The target was Excinuclease cho, from Oxalobacteraceae.

Target sequence: MQTRITSVGLLVKAGPDDKFKYPHHIDRASLDALPAKPGIYIFRDEQDRPLYVGKSVSIRTRVLSHLRTPEEARMLRQSRYVEYRRTAGEIGALLLEARLIKEMQPLHNKKLRRTREMCSLHLLPEAGAVPEIVYAREHDFACTTDLYGLFATRKAALEKLREIVDAERLCPAMAGLETLTRGRACFARQIARCLGACVGEESAQDHHRRLHAALDAMRVVAWPYAGPMGIVEECDGWMQTHVIDRWFYLGSIDHAENATQLKRPTRRAFDIDTYKILVKPIMRRELRIEPVAFSIKK

Starting minibinder: MTQQEQIFDIMRRNFQAMESQDLEEVRKLKAETQALIAETDDEAYRTQLEFYLFEIEVLETGVEKRQRAAQ

Predicted starting complex, target first:
Amino acid sequence: MQTRITSVGLLVKAGPDDKFKYPHHIDRASLDALPAKPGIYIFRDEQDRPLYVGKSVSIRTRVLSHLRTPEEARMLRQSRYVEYRRTAGEIGALLLEARLIKEMQPLHNKKLRRTREMCSLHLLPEAGAVPEIVYAREHDFACTTDLYGLFATRKAALEKLREIVDAERLCPAMAGLETLTRGRACFARQIARCLGACVGEESAQDHHRRLHAALDAMRVVAWPYAGPMGIVEECDGWMQTHVIDRWFYLGSIDHAENATQLKRPTRRAFDIDTYKILVKPIMRRELRIEPVAFSIKK
Amino acid sequence: MTQQEQIFDIMRRNFQAMESQDLEEVRKLKAETQALIAETDDEAYRTQLEFYLFEIEVLETGVEKRQRAAQ
Repeated sequence: MQTRITSVGLLVKAGPDDKFKYPHHIDRASLDALPAKPGIYIFRDEQDRPLYVGKSVSIRTRVLSHLRTPEEARMLRQSRYVEYRRTAGEIGALLLEARLIKEMQPLHNKKLRRTREMCSLHLLPEAGAVPEIVYAREHDFACTTDLYGLFATRKAALEKLREIVDAERLCPAMAGLETLTRGRACFARQIARCLGACVGEESAQDHHRRLHAALDAMRVVAWPYAGPMGIVEECDGWMQTHVIDRWFYLGSIDHAENATQLKRPTRRAFDIDTYKILVKPIMRRELRIEPVAFSIKK
Repeated sequence: MTQQEQIFDIMRRNFQAMESQDLEEVRKLKAETQALIAETDDEAYRTQLEFYLFEIEVLETGVEKRQRAAQ
């Protein structure tokens, strides 16, 4: 294996097959400029419209792989050139990709779903509480405790709750899924599919604990810091800071004077993409995270 | 360790114990949290600790159930 060319942004590894054929309709210079470095790439058409946004730890390798993927022929036929933007690491590439997909709405990234109806199950710790559906447009999920699950619709949330109630033999009435008729057990108790909390055969406290335990794997983690934090990545001496506040990705900077480029959201929402990218690495202590040492515009 | 740092440490350990299903770690965390509750005179901090103790006890219940079912 000969891996010979090393330079910033010019590392070229087209694979060992010298017979690799480039599509004639895609600007060859744009493909040759692709670095073997982390970041995002954008396929564009003749009118500069974004067709597809992706990310990689090696932009060049990933783009060349796309060119060899028959299932992507429709996107590739429309493509005229590829644009890129480096990041200092994989976290930056993930965050930037998610932002660009939301902002640009590329034609061939249709599989991404973001909904204004995002909701969660809110369940207070006191016995007798029932799960209630709360919406991200009305509640700051980053600052709210006792949330379970992140759902695209109310229907999805209720379906998941019903599934859990049935699997764990919980009482549907005590989980808020049905209203009891005067003096009668819920239907699940009548057919021995629950442990009878509605009729006192299981204590309300025991039922509530089992309900919380059944939902626990879906617990939404509140933002654990007092303020904005910077996630630092480094590549070849280049340091980049990704600024996050209450799970919102505000942007990435490499110098404090560039902080004016950071954007706060203009309305209440929950940045589910940033949450999903960061919650596990943050909670596992896998990231270099530092308090932000500069002012961020409100 | 500040109170905020202690709360975050409890949060991370509870999260990790949920992923690992490590009952020994859950019980250790429970005992440490109970000790912090007993030692503090700060009502706001005690309230936070009691909230996380509830979450730890919920996790303990779930892990014990899953380990019993596996035997």

Every structure and binding outcome here came from computational prediction, and nothing was measured.

## Arg12 to Leu

We began in the binder's first helix with Arg12 to Leu. The arginine rested against the target's Met283 and Arg285, putting two positive charges close together. Against the starting design, our current lead, this mutant lost on predicted affinity.

Leucine touched the same two residues, while binder Met11 reached target Met283 and binder Phe51 slipped off target Asp146. Removing the like charge was apparently not enough, and a branched, oily side chain may have fitted awkwardly here.

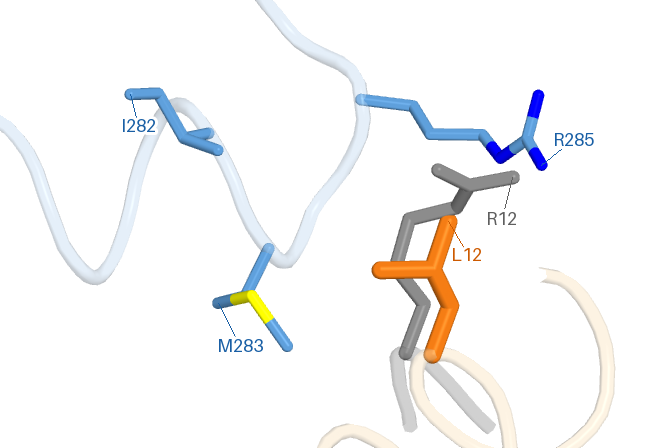
Arg12 to Leu, with the old side chain in gray, the new one in orange, and target Ile282, Met283 and Arg285 in blue. Each close-up shows one of several predicted models, with close polar atoms joined by dashes; only those that persist from model to model count as bonds in the text.

## Phe15 to Asp

One turn along came Phe15 to Asp. The ring lay against the target's Val221, Lys280 and Met283. For this mutant, predicted binding deteriorated sharply.

No reliable bound structure emerged, so we had no new contacts to inspect. Presumably a short, charged side chain could not replace a ring on that largely nonpolar patch.

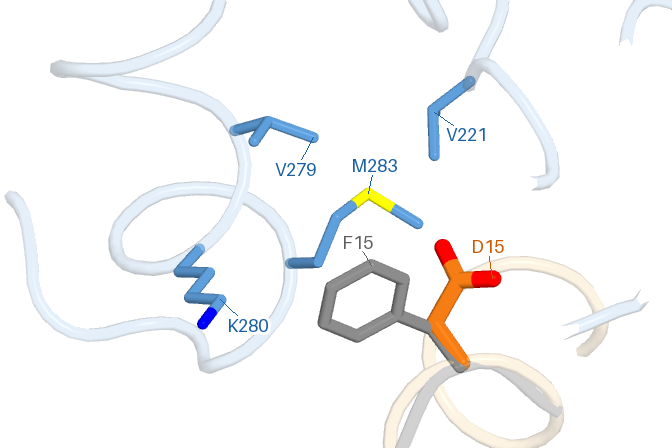
Phe15 to Asp, overlaid on the current lead's pose, with target Val221, Val279, Lys280 and Met283.

## Phe51 to Tyr

Over in the binder's third helix, Phe51 to Tyr added a hydroxyl to a ring that touched target Thr145 and Asp146. Checked computationally, it looked like an upgrade, and it became the current lead.

Tyrosine kept that packing and made hydrogen bonds to target Asp146 and Arg219. The likely lesson was that a ring beside polar residues can profit from a polar tip.

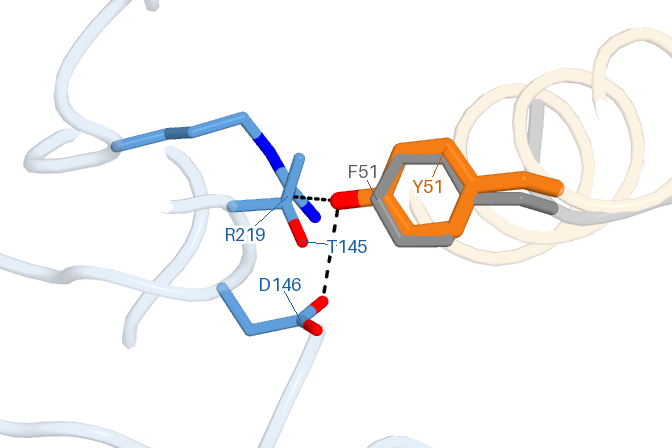
Phe51 to Tyr beside target Thr145, Asp146 and Arg219.

## Met18 to Trp

Back in the first helix, Met18 to Trp replaced a flexible side chain that leaned on target Asp216. The result was a large loss of predicted affinity.

Tryptophan settled against target Ala217 instead. Its rigid double ring was probably too bulky for the space methionine had occupied.

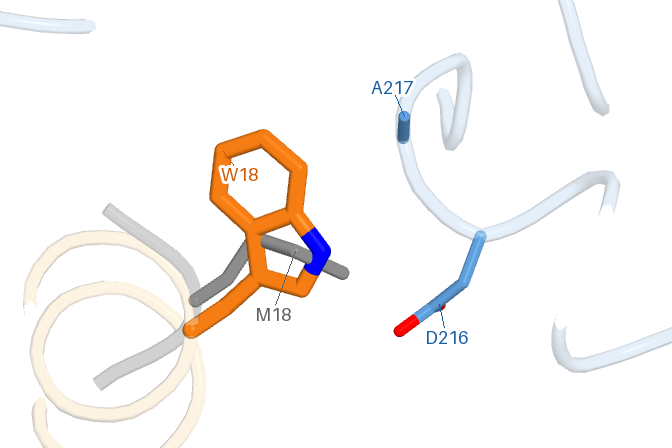
Met18 to Trp beside target Asp216 and Ala217.

## Phe15 to Ala

Phe15 to Ala left only a methyl group where the binder's ring had met target Val221, Lys280 and Met283. Versus the current lead, this mutant was predicted to bind far worse.

Again, the binder could not be placed with confidence. Since alanine brought no charge, the two edits at this position together pointed to the missing ring as the main problem.

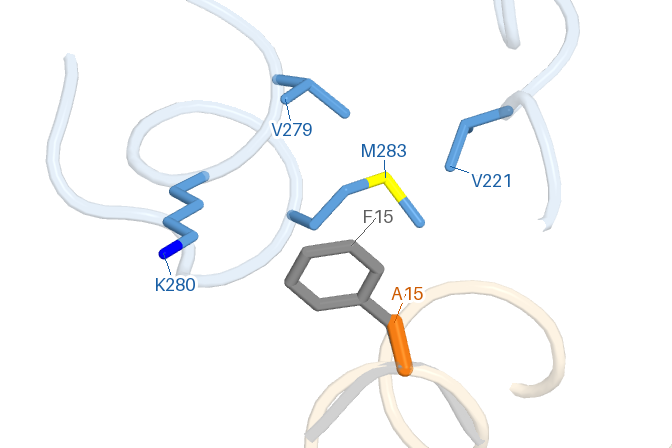
Phe15 to Ala, overlaid on the current lead's pose, with target Val221, Val279, Lys280 and Met283.

## Phe8 to Ala

Phe8 to Ala trimmed another ring on the same helix, one that covered target Pro224, Tyr225 and Met283. Predicted affinity was compromised, though less severely than at position 15.

Alanine retained only Pro224. Binder Met11 picked up target Ala222, but binder Tyr51 lost its hydrogen bond to target Arg219. The ring's reach across several hydrophobic side chains seemed to matter.

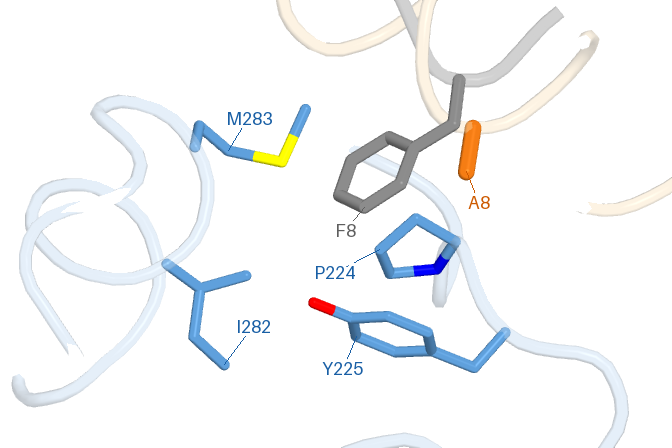
Phe8 to Ala with target Pro224, Tyr225, Ile282 and Met283.

## Glu19 to Phe

Next came Glu19 to Phe, further along that helix, where the glutamate formed a salt bridge with target Arg284. Against the current lead, the mutant lost heavily on predicted affinity.

Its position on the target was too uncertain to read. Losing the charge pair was a plausible cause, although the ring's added bulk could also have contributed.

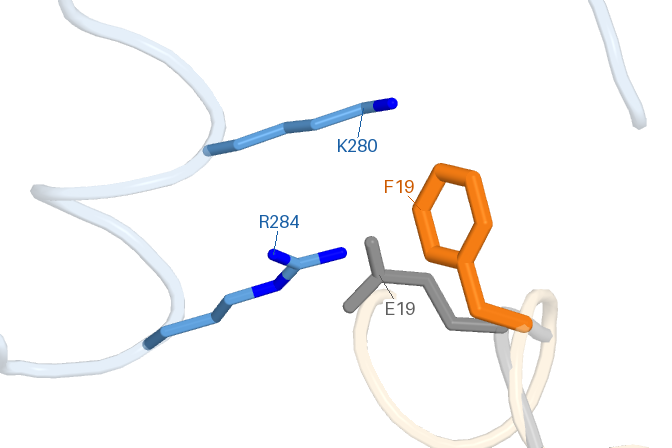
Glu19 to Phe with target Lys280 and Arg284.

## Tyr52 to Lys

Tyr52 to Lys changed a residue in the binder's third helix that had no consistent contact with the target. By the prediction, binding probably improved, and this mutant, still carrying Tyr51, became the current lead.

Lysine found no lasting partner either, so the contacts did not explain the gain.

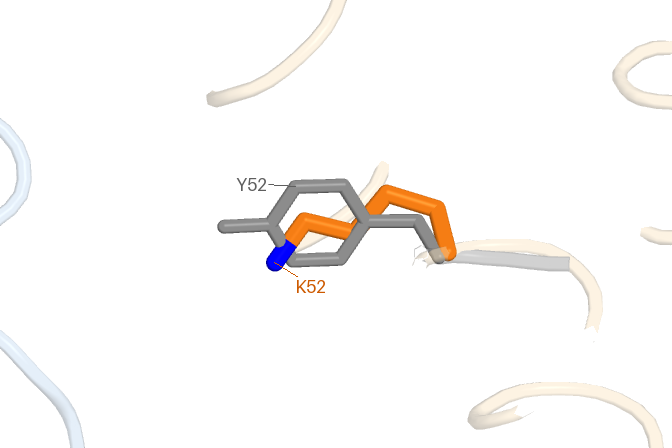
Tyr52 to Lys, with no target residue near enough to be drawn.

## Asp9 to Val

Asp9 to Val removed a negative charge from the first helix, where the aspartate paired with target Arg285. In the computed comparison it looked like a wash, and the current lead stayed.

Valine made no persistent contact with the target. That suggested the salt bridge was worth little, as often happens when water competes for the charges.

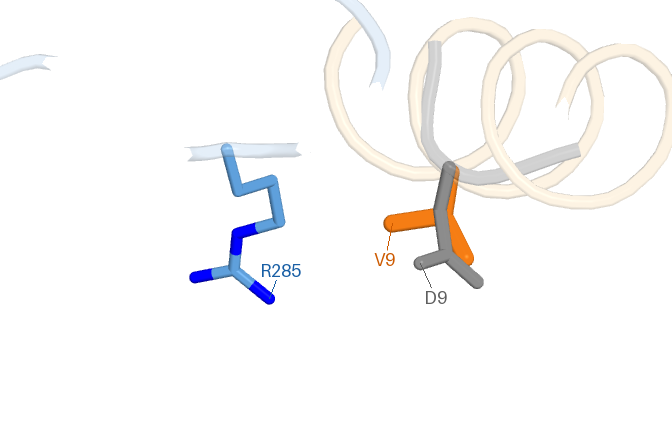
Asp9 to Val with target Arg285.

## Arg12 to Glu

Arg12 to Glu reversed a charge on the binder. In the current lead, the arginine lay against target Met283 and the like-charged Arg285, and also hydrogen-bonded to the backbone of target Ile282. Predicted affinity came out level, so the edit was not kept.

Glutamate preserved the packing and formed a salt bridge with Arg285, but the backbone bond vanished and binder Phe8 lost touch with Met283. The gains and losses may simply have cancelled.

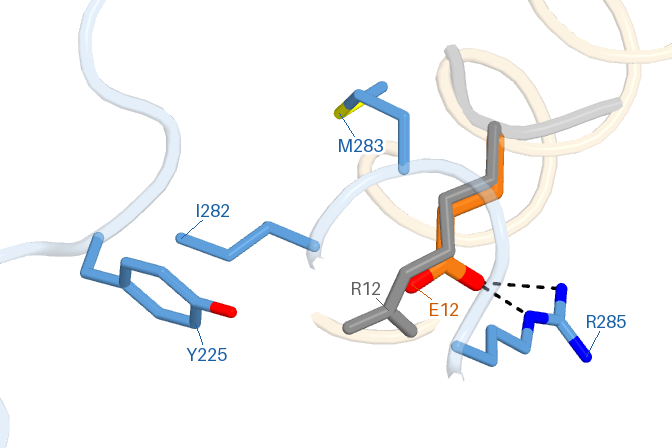
Arg12 to Glu with target Tyr225, Ile282, Met283 and Arg285.

## Arg12 to Ala

What about Arg12 to Ala? This shortened the same arginine, with its bond to target Ile282 and its packing against Met283 and Arg285. Versus the current lead, the mutant was predicted to bind better, and it took over, carrying Tyr51 and Lys52 along.

Alanine still touched Met283 and Arg285, while binder Phe8 now reached target Ile282 and binder Gln16 met target Arg284. Leucine and glutamate had also removed the repulsion, without a net benefit, so small size was the likelier advantage, perhaps letting the neighbours settle closer.

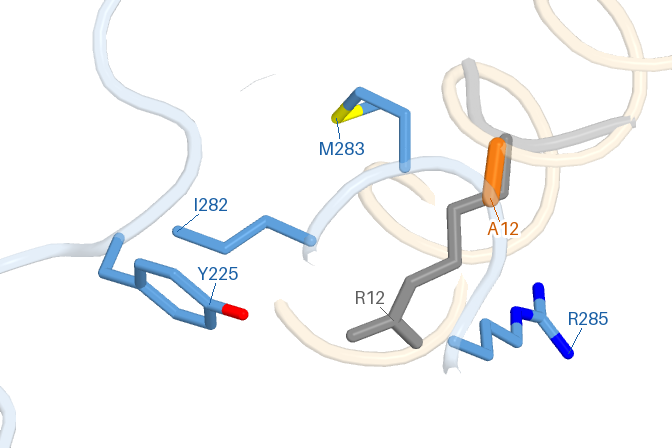
Arg12 to Ala with target Tyr225, Ile282, Met283 and Arg285.

## Val58 to Lys

In the third helix, Val58 to Lys replaced a side chain that sat against target His212, Ala213 and Asp216. Predicted affinity was badly compromised.

Lysine kept only His212 of these and hydrogen-bonded to target Tyr148, but brought its charge close to target Arg219. On the first helix, binder Gln4, Ala12 and Gln16 lost contacts with target Pro224, Met283 and Arg284, respectively. Poorer packing and repulsion probably unsettled the wider interface.

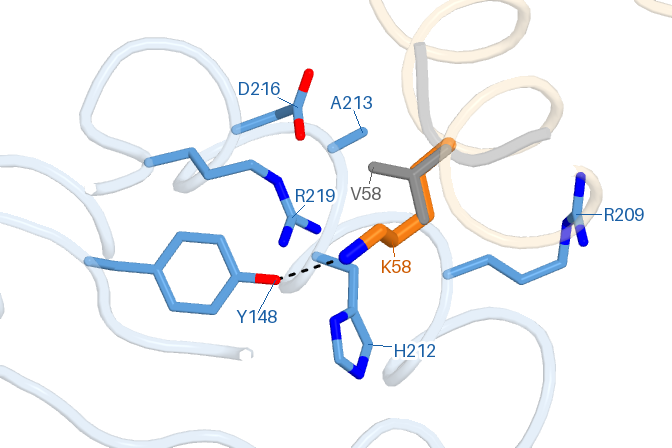
Val58 to Lys with target Tyr148, Arg209, His212, Ala213, Asp216 and Arg219.

## Asp9 to Ser

Asp9 to Ser revisited the binder aspartate, which now both packed against target Arg285 and formed a salt bridge with it. The mutant tied with the current lead on predicted affinity and was not carried forward.

Serine offered Arg285 a hydrogen bond instead. Together with the valine result, this implied that position 9 did not need a charge.

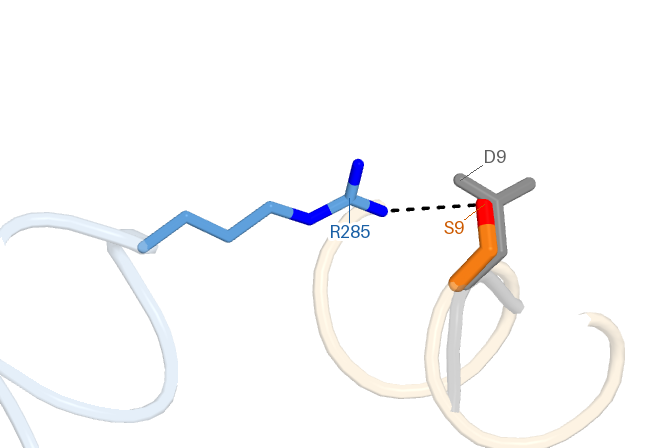
Asp9 to Ser with target Arg285.

## Gly62 to Tyr

Gly62 to Tyr put a ring on the third helix where glycine had only grazed target Ala213. Modelled binding persisted about unchanged, and the current lead stood.

Tyrosine lay against target Ala213 and Ala217, but the added contact may have been too superficial to help.

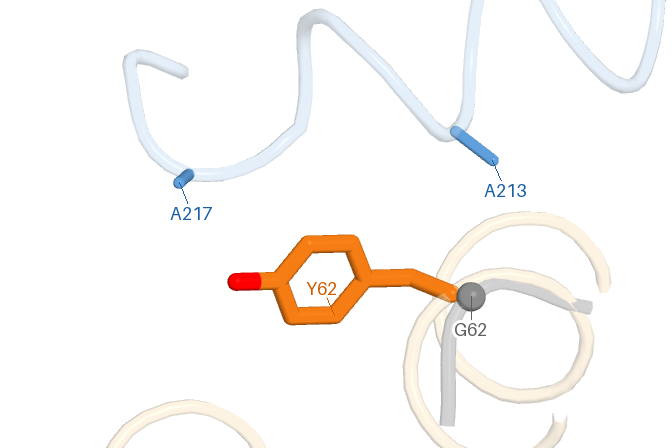
Gly62 to Tyr with target Ala213 and Ala217.

## What the predictions favored

The best design combined Phe51 to Tyr, Tyr52 to Lys and Arg12 to Ala. It had a confidently modelled interface and was predicted to bind far better than the start.

Final sequence: MTQQEQIFDIMARNFQAMESQDLEEVRKLKAETQALIAETDDEAYRTQLEYKLFEIEVLETGVEKRQRAAQ

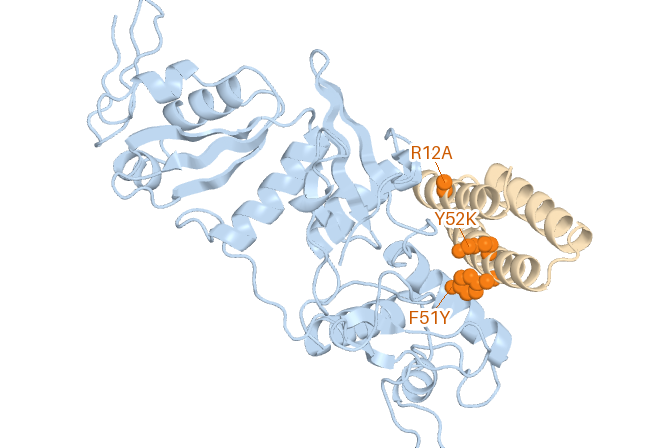
The final complex, with the target in pale blue, the binder in pale orange, and side chains that differ from the start as orange spheres.

On the binder's first helix, the predictions favored large hydrophobic rings at Phe8 and especially Phe15, covering the patch around target Met283. They also favored a small residue at 12, flexible methionine over tryptophan at 18, and Glu19 opposite target Arg284.

On the third helix, they favored Tyr51 for its hydrogen bonds to target Asp146 and Arg219, and compact, nonpolar Val58. Lysine was preferred at 52 for reasons that remained unclear, while positions 9 and 62 tolerated the edits tried. The things to avoid, by these predictions, were stripping the rings from 8 or 15, leucine at 12, bulky aromatics at 18 or 19, and a long, positive side chain at 58.